# Mutating a nanobody against prefoldin subunit beta

Target, prefoldin subunit beta: MTSELPPQIKNQLAQLQQIQQQAQAIAVQKNQVEITLKETELALEELDKLTPDAVIYRAVGDLLIKTERDKTKESLKEKKDTLDLRLQTLARQEERAQKRFQQLQEQLRQAIGTPAAQ

Starting nanobody, numbered sequentially along the chain: QVQLQESGGGLVQAGGSLRLSCAASGHPFSLFDIGWFRQAPGKEREFVGAISALLGRTSYADSVKDRFTISRDNAKNTVYLEMNNLKPEDTAVYYCAATLVLYRIGRRPEDYDYWGQGTQVTVSS

Here is the predicted structure of the unmutated complex.
Amino acid sequence: MTSELPPQIKNQLAQLQQIQQQAQAIAVQKNQVEITLKETELALEELDKLTPDAVIYRAVGDLLIKTERDKTKESLKEKKDTLDLRLQTLARQEERAQKRFQQLQEQLRQAIGTPAAQ
Amino acid sequence: QVQLQESGGGLVQAGGSLRLSCAASGHPFSLFDIGWFRQAPGKEREFVGAISALLGRTSYADSVKDRFTISRDNAKNTVYLEMNNLKPEDTAVYYCAATLVLYRIGRRPEDYDYWGQGTQVTVSS
């Protein structure tokens, strides 16, 4: 077990490494979207407890801007829908990365199981 | 085909340290993820930690995090498990296992294709 890896094997490993890095980036994005989605859902729940004429403020940088309950609720519903779609897209990207990895992994397994062509 | 042999087990007092080795032969060792599992009498094999063939990434069970460290030396075809601040609960047969590099580090025994014979670690109070 002392010979250097053939160039084909090194190239396959580099591709697998690239896919793993992509997968890690997707996982980070998914986690951030999930956190924001939970926060948005909790905010919608709190708005439902309020009367329609309740005084609500929206943070804009360092400012708190007075806003209306119904406008805020509609804005958060749109945000929730956008986040749901974003999450579905990230899940599909993750699935594709995993399938591509599996294909390359199988190619690597076959290359290891057979002598390199001379 | 990968053949694995663990060594370095023994009896140690609580709070002590041990370093286990997993020596490999066969297919290019550098292509394999290596995991450490342990099994106490009457229990199922439990994930301890693993090191990926790619990027040197490691993953550990919560129960051993910050106490155990995994490293690999591909030139020597060896992976090490450094165990510090050992507790009686760490008493078990320790196994190393190998599989061709995975998309995510495998944490289950069924994720690994090749297994060593095991080495006993006993931590006395």

All structures and outcomes here are computed predictions, with no experimental testing behind them.

## S52L+Y103N+R104N

The predicted affinity of the S52L+Y103N+R104N variant comes out far behind the starting design. Originally, Y103 in CDR3 lies against target A23, A97, Q98 and F101, R104 forms a salt bridge with target E94, and S52 in CDR2 grazes target Q20. The variant has no reliable binding pose. Losing the aromatic ring is a plausible cause, but the mutations cannot be separated.

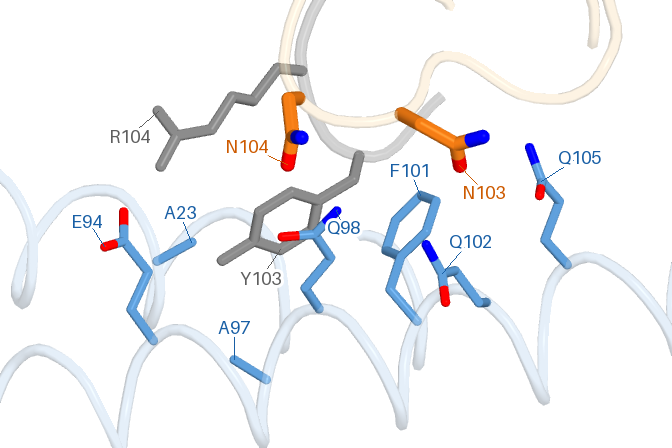
Y103N and R104N on the earlier pose, with old side chains gray, new ones orange, and target residues, including A23, E94 and F101, blue. These views use one predicted model apiece and draw its polar contacts as dashes; some don't hold up in repeat predictions, and the text doesn't count them.

## F29Y

Swapping in F29Y is predicted to leave the nanobody a much weaker binder. F29 in CDR1 has no consistent target contact, yet the tyrosine variant cannot be placed with confidence. The contacts don't explain this, though the added hydroxyl might disturb the loop's own packing.

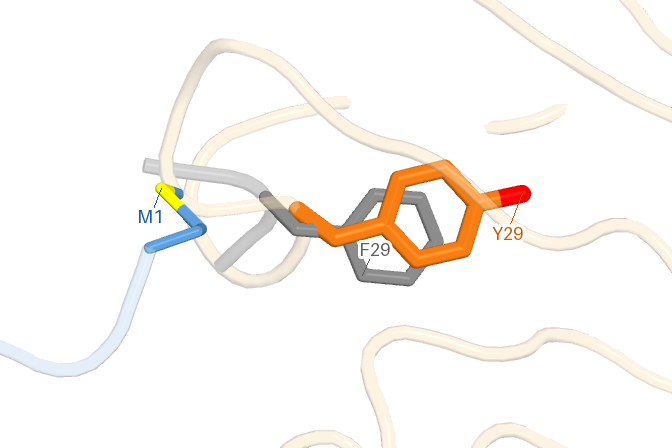
F29Y overlaid on the earlier pose, with target M1.

## S30G

The computed effect of S30G on binding is neutral. S30 in CDR1 only brushes target L5, and glycine makes no lasting contact, so there is apparently little to lose. The starting sequence remains the working design.

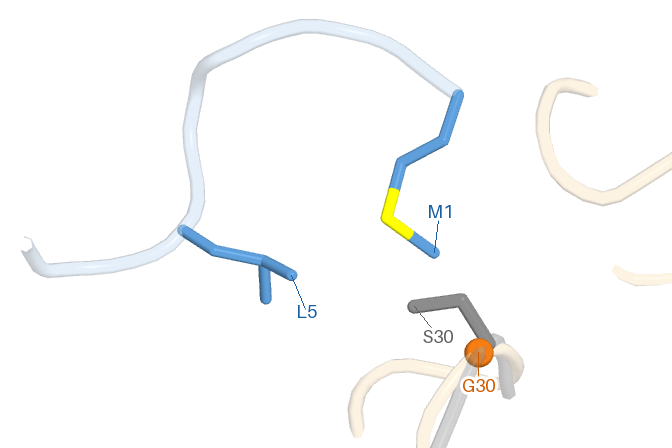
S30G with target M1 and L5.

## L102H

Modelled engagement of the target by the L102H variant is essentially unchanged. In CDR3, the backbone hydrogen bond from L102 to target Q20 gives way to a histidine hydrogen bond with target Q105. The salt bridge from R104 to target E94 also disappears, suggesting it is dispensable. The working design keeps leucine.

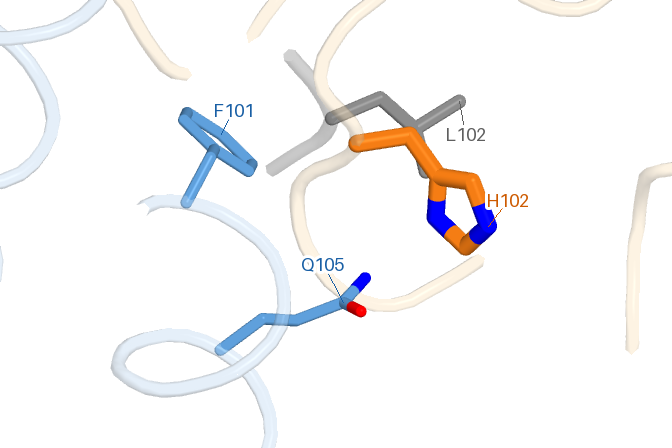
L102H with target F101 and Q105.

## R57M

R57M seems favorable to predicted binding, and it joins the working design. R57 in CDR2 hydrogen bonds to target Q24, which methionine only skims. Elsewhere, L55 gains packing against target Q20 and Q21, and V101 against target F101. An uncharged, flexible side chain may let these neighbors settle closer to the target helices.

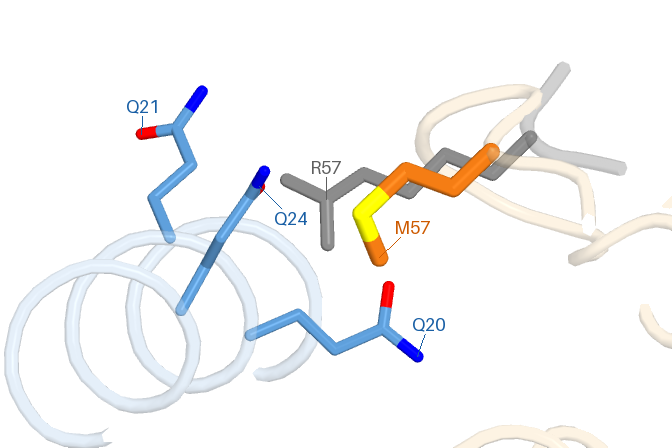
R57M with target Q20, Q21 and Q24.

## H27S

The predicted affinity of the H27S variant comes out ahead of the working design, so it is carried forward with R57M. H27 in CDR1 rests on target I112, whereas serine has no steady partner.

The gains appear elsewhere: L54 reaches target F101, M57 packs against target Q20, and the L55 backbone hydrogen bonds to target Q17. Meanwhile, the packing that L55 and V101 just acquired is lost. The smaller residue perhaps lets the whole nanobody reseat.

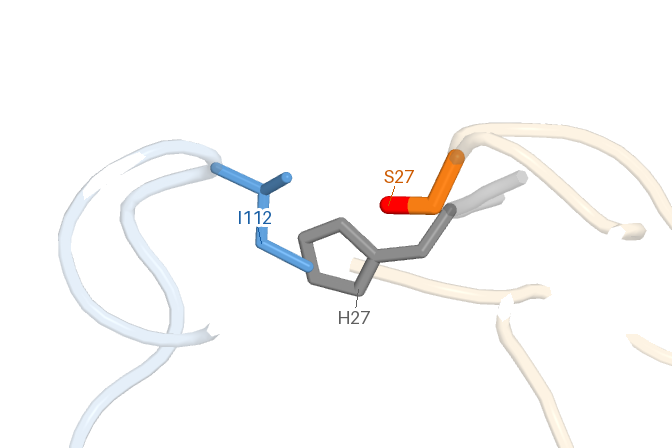
H27S with target I112.

## L102G

Swapping in L102G is expected to leave an equally good binder. By now L102 only grazes target Q20, F101 and Q105, and glycine does the same, so the side chain appears to add little. F32 loses its contact with target I112 at no evident cost. The working design stays as it is.

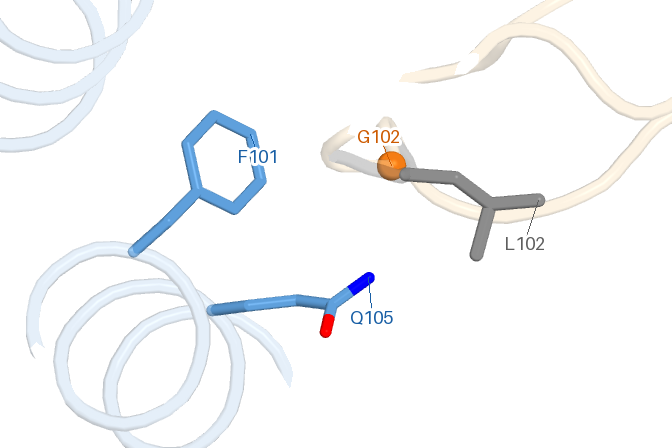
L102G with target F101 and Q105.

## S30R+F32P+D113L

The predicted effect of S30R+F32P+D113L on binding is a large reduction. Beforehand, F32 in CDR1 leans on target I112, while S30 skims target M1, L5 and L13, and D113 in CDR3 skims target A117. Afterward, no dependable pose emerges. Proline removes an aromatic ring and constrains the backbone, which could distort CDR1, but the other mutations may contribute.

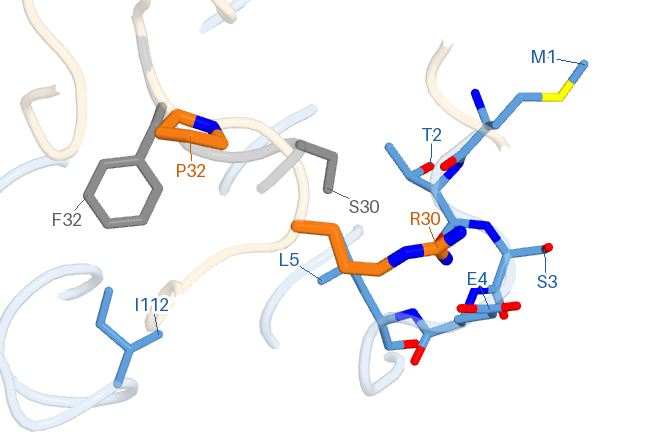
S30R and F32P on the earlier pose, with target M1 through L5 and I112.

## L54R+V101Y+L102S

Modelled engagement by the L54R+V101Y+L102S variant falls sharply. L54 in CDR2 covers target L16, Q17, Q20 and F101. Arginine retains only target Q20 and adds a hydrogen bond to target Q24.

In CDR3, Y101 keeps valine's backbone bond to target Q105, spreads over target L13 and leucine's former patch, and hydrogen bonds to target Q20. S102 stays peripheral. The L55 bond to target Q17 and the M57 packing on target Q20 vanish. Tyrosine may be crowding out CDR2, a reminder that one residue can gain contacts while the design gets worse.

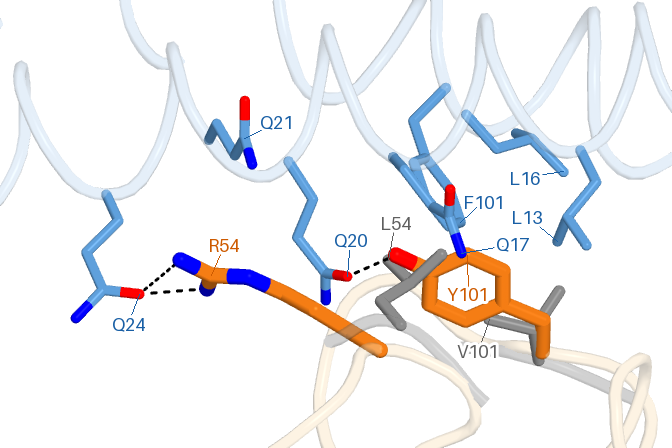
V101Y and L54R with target residues including L16, Q20, Q24 and F101.

## L54K

L54K alone seems strongly unfavorable to predicted binding. Lysine lies against target L13 and Q17, giving up leucine's contacts with target L16, Q20 and F101, and L55 again loses its backbone bond to target Q17.

CDR3 picks up packing on target A97 and F101, and its backbone bond to target Q20 moves from Y103 to L102, but this does not compensate. The likely problem is putting a charge on a largely nonpolar patch.

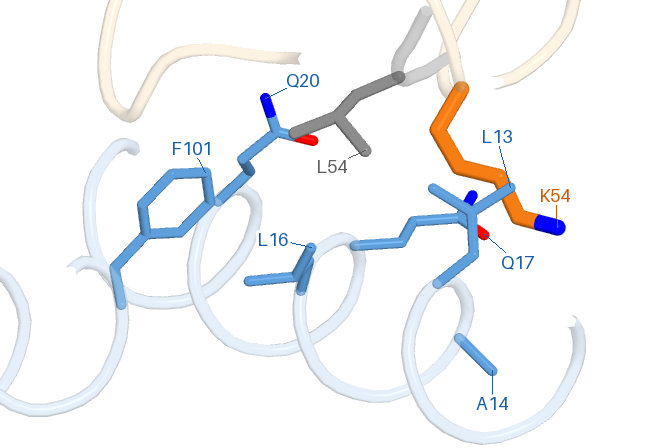
L54K with target residues including L13, L16, Q17 and F101.

## L102K

The computed affinity of the L102K variant comes out even with the working design, and it is not kept. Like leucine, lysine brushes target F101 and Q105, though it no longer reaches target Q20. Unlike position 54, this site probably lets the charge remain in solvent.

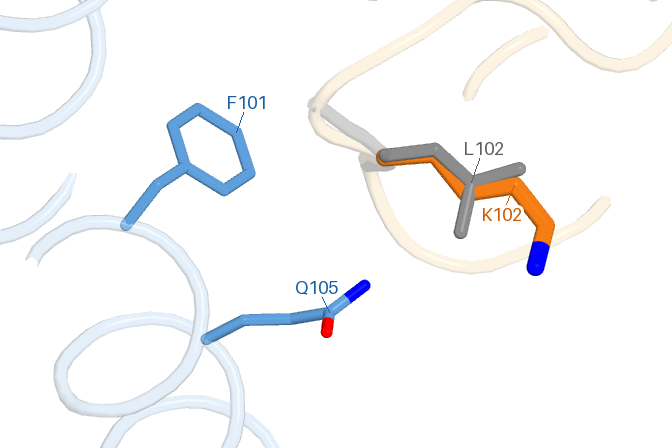
L102K with target F101 and Q105.

## L31T+L102G+Y103L

Swapping in L31T+L102G+Y103L is predicted to give a stronger binder, and all three enter the working design. In CDR1, T31 keeps leucine's contacts with target L13 and L108 but releases target L5, I9 and I112. Nearby, S27 gains a hydrogen bond to target T114.

L103 preserves tyrosine's packing on target A23, Q98 and F101, and replaces the backbone bond to target Q20 with packing, so this patch apparently needs no aromatic ring. G102 stays marginal. Since L102G alone is neutral, the gain probably involves one or both of the others.

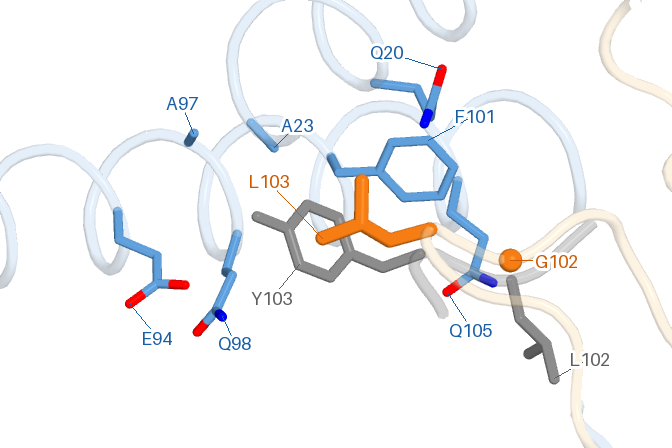
Y103L and L102G with target residues including Q20, A23, Q98 and F101.

## P28G+V101L+L103M

The computed effect of P28G+V101L+L103M on binding is a steep reduction. P28 in CDR1 sits against target I112, and glycine loses that contact. L101 keeps the backbone bond to target Q105 while adding packing on target L16, F101 and L108. M103 covers much the same surface as leucine, but meets target Q20 through a backbone bond.

S27, L55 and M57 lose their respective contacts with target T114, Q17 and Q20. A floppier CDR1 or extra bulk at binder position 101 could be responsible, though neither is isolated.

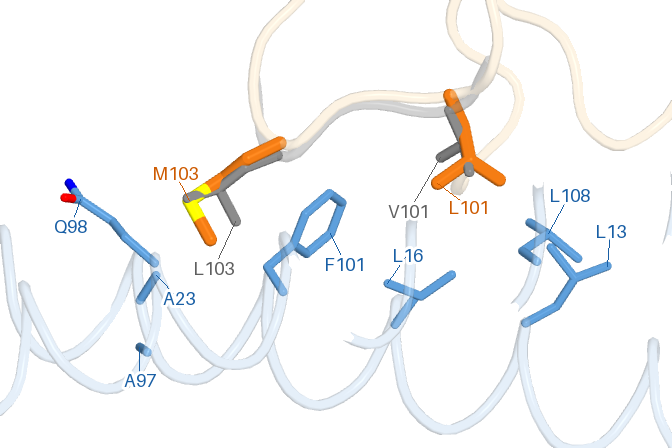
L103M and V101L with target residues including L16, A23, F101 and L108.

## L100K

Predicted engagement by the L100K variant drops severely. L100 in CDR3 nestles against target Q105, L108 and R109, while the lysine variant finds no convincing pose. Leucine suits target L108 and the aliphatic stems of its neighbors. Lysine would presumably bring a partly buried positive charge close to target R109.

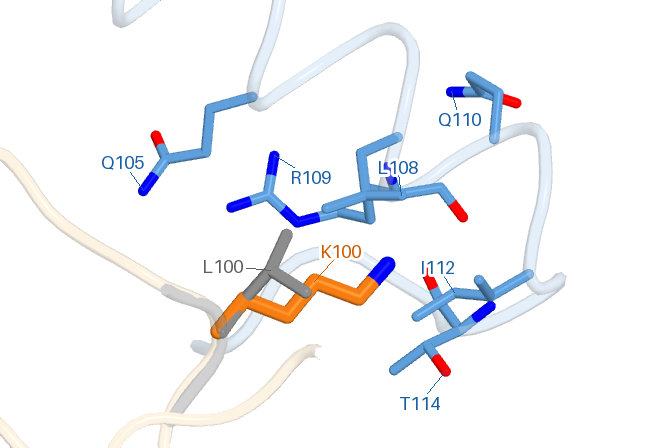
L100K on the earlier pose, with target residues including Q105, L108 and R109.

## F32L+R104S+D113F

F32L+R104S+D113F seems highly unfavorable to modelled binding. In the working design, F32 contacts target I112, while R104 and D113 only graze target Q98 and A117, respectively. The variant cannot be positioned reliably. Those modest contacts don't account for so large a loss, and altered loop shape is one possibility.

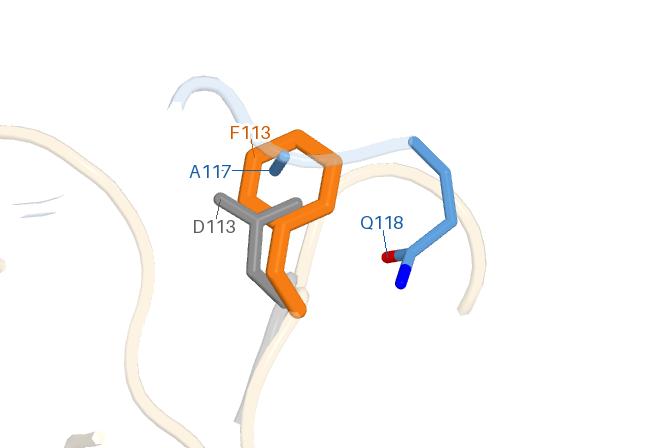
D113F on the earlier pose, with target A117 and Q118.

## L54F

The predicted affinity of the L54F variant comes out level with the working design, which keeps leucine. Phenylalanine holds target L16, Q17, Q20 and F101 and adds target L13. However, T31 shifts from target L13 to I112, F32 leaves target I112, and S27 loses its bond to target T114. Together with L54K, this suggests that staying hydrophobic matters more here than exact size.

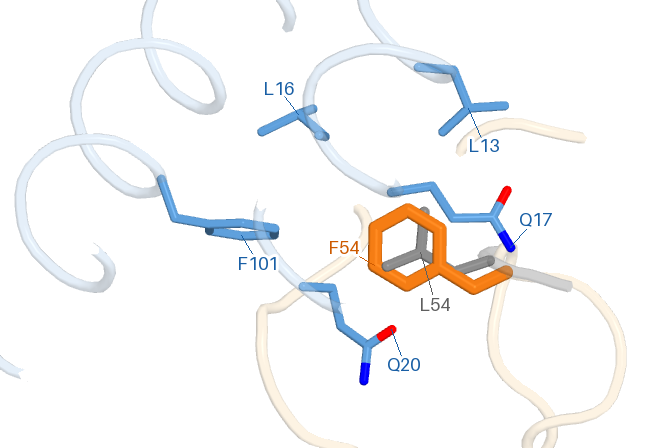
L54F with target L13, L16, Q17, Q20 and F101.

## P28Y

Swapping in P28Y is expected to leave a comparable binder, and it is not adopted. Tyrosine keeps proline's contact with target I112 and extends to target L5, P6 and I9. That gain may be offset as S27 loses its bond to target T114 and L103 leaves target A23.

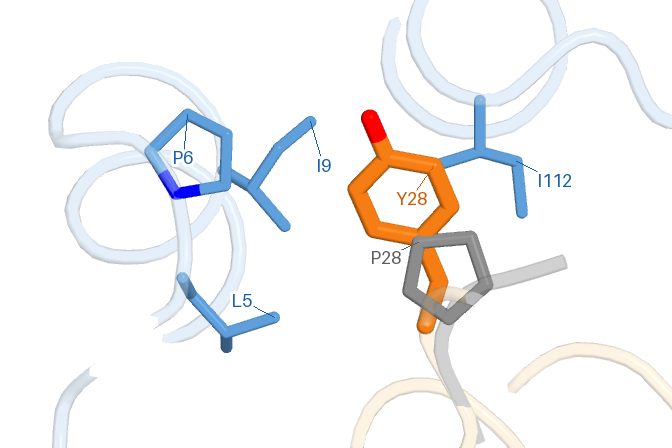
P28Y with target L5, P6, I9 and I112.

## H27S+L31T+R57M+L102G+Y103L

The best design overall carries these five mutations. It is predicted to bind far better than the start, with moderate confidence in the modelled interface.

Final sequence: QVQLQESGGGLVQAGGSLRLSCAASGSPFSTFDIGWFRQAPGKEREFVGAISALLGMTSYADSVKDRFTISRDNAKNTVYLEMNNLKPEDTAVYYCAATLVGLRIGRRPEDYDYWGQGTQVTVSS

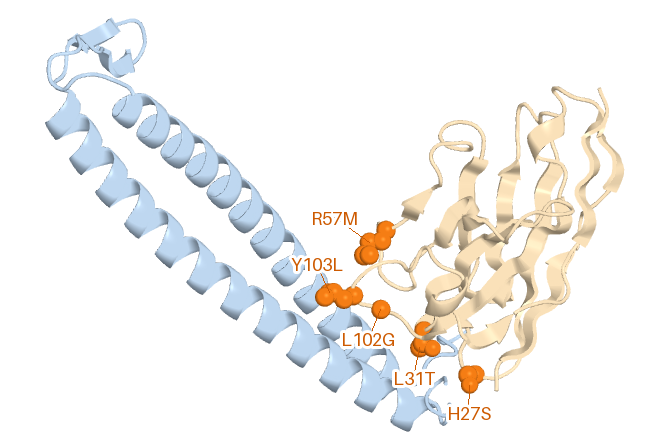
The final complex, with the target pale blue, the nanobody pale orange, and side chains that differ from the start as orange spheres.

## What this target wants from a binder

The predictions favor hydrophobic side chains along the target helices. Binder position 54 takes leucine or phenylalanine against target L16, Q17, Q20 and F101. Leucine suits position 100 against target Q105, L108 and R109, and position 103 against target Q20, A23, Q98 and F101. Methionine is preferred to arginine at 57. The backbones of L55 and V101 supply hydrogen bonds to target Q17 and Q105.

In CDR1, the favored arrangement has a small serine at 27 near target T114, T31 against target L13 and L108, and P28 and F32 on target I112. Binder position 28 also tolerates tyrosine, while 102 in CDR3 accepts leucine, glycine, histidine or lysine.

The predictions argue against positive charge at binder positions 54 and 100, and against tyrosine at 29. Enlarging V101, replacing F32 or D113, and putting asparagine at 103 also look risky, although that evidence comes only from combined mutations.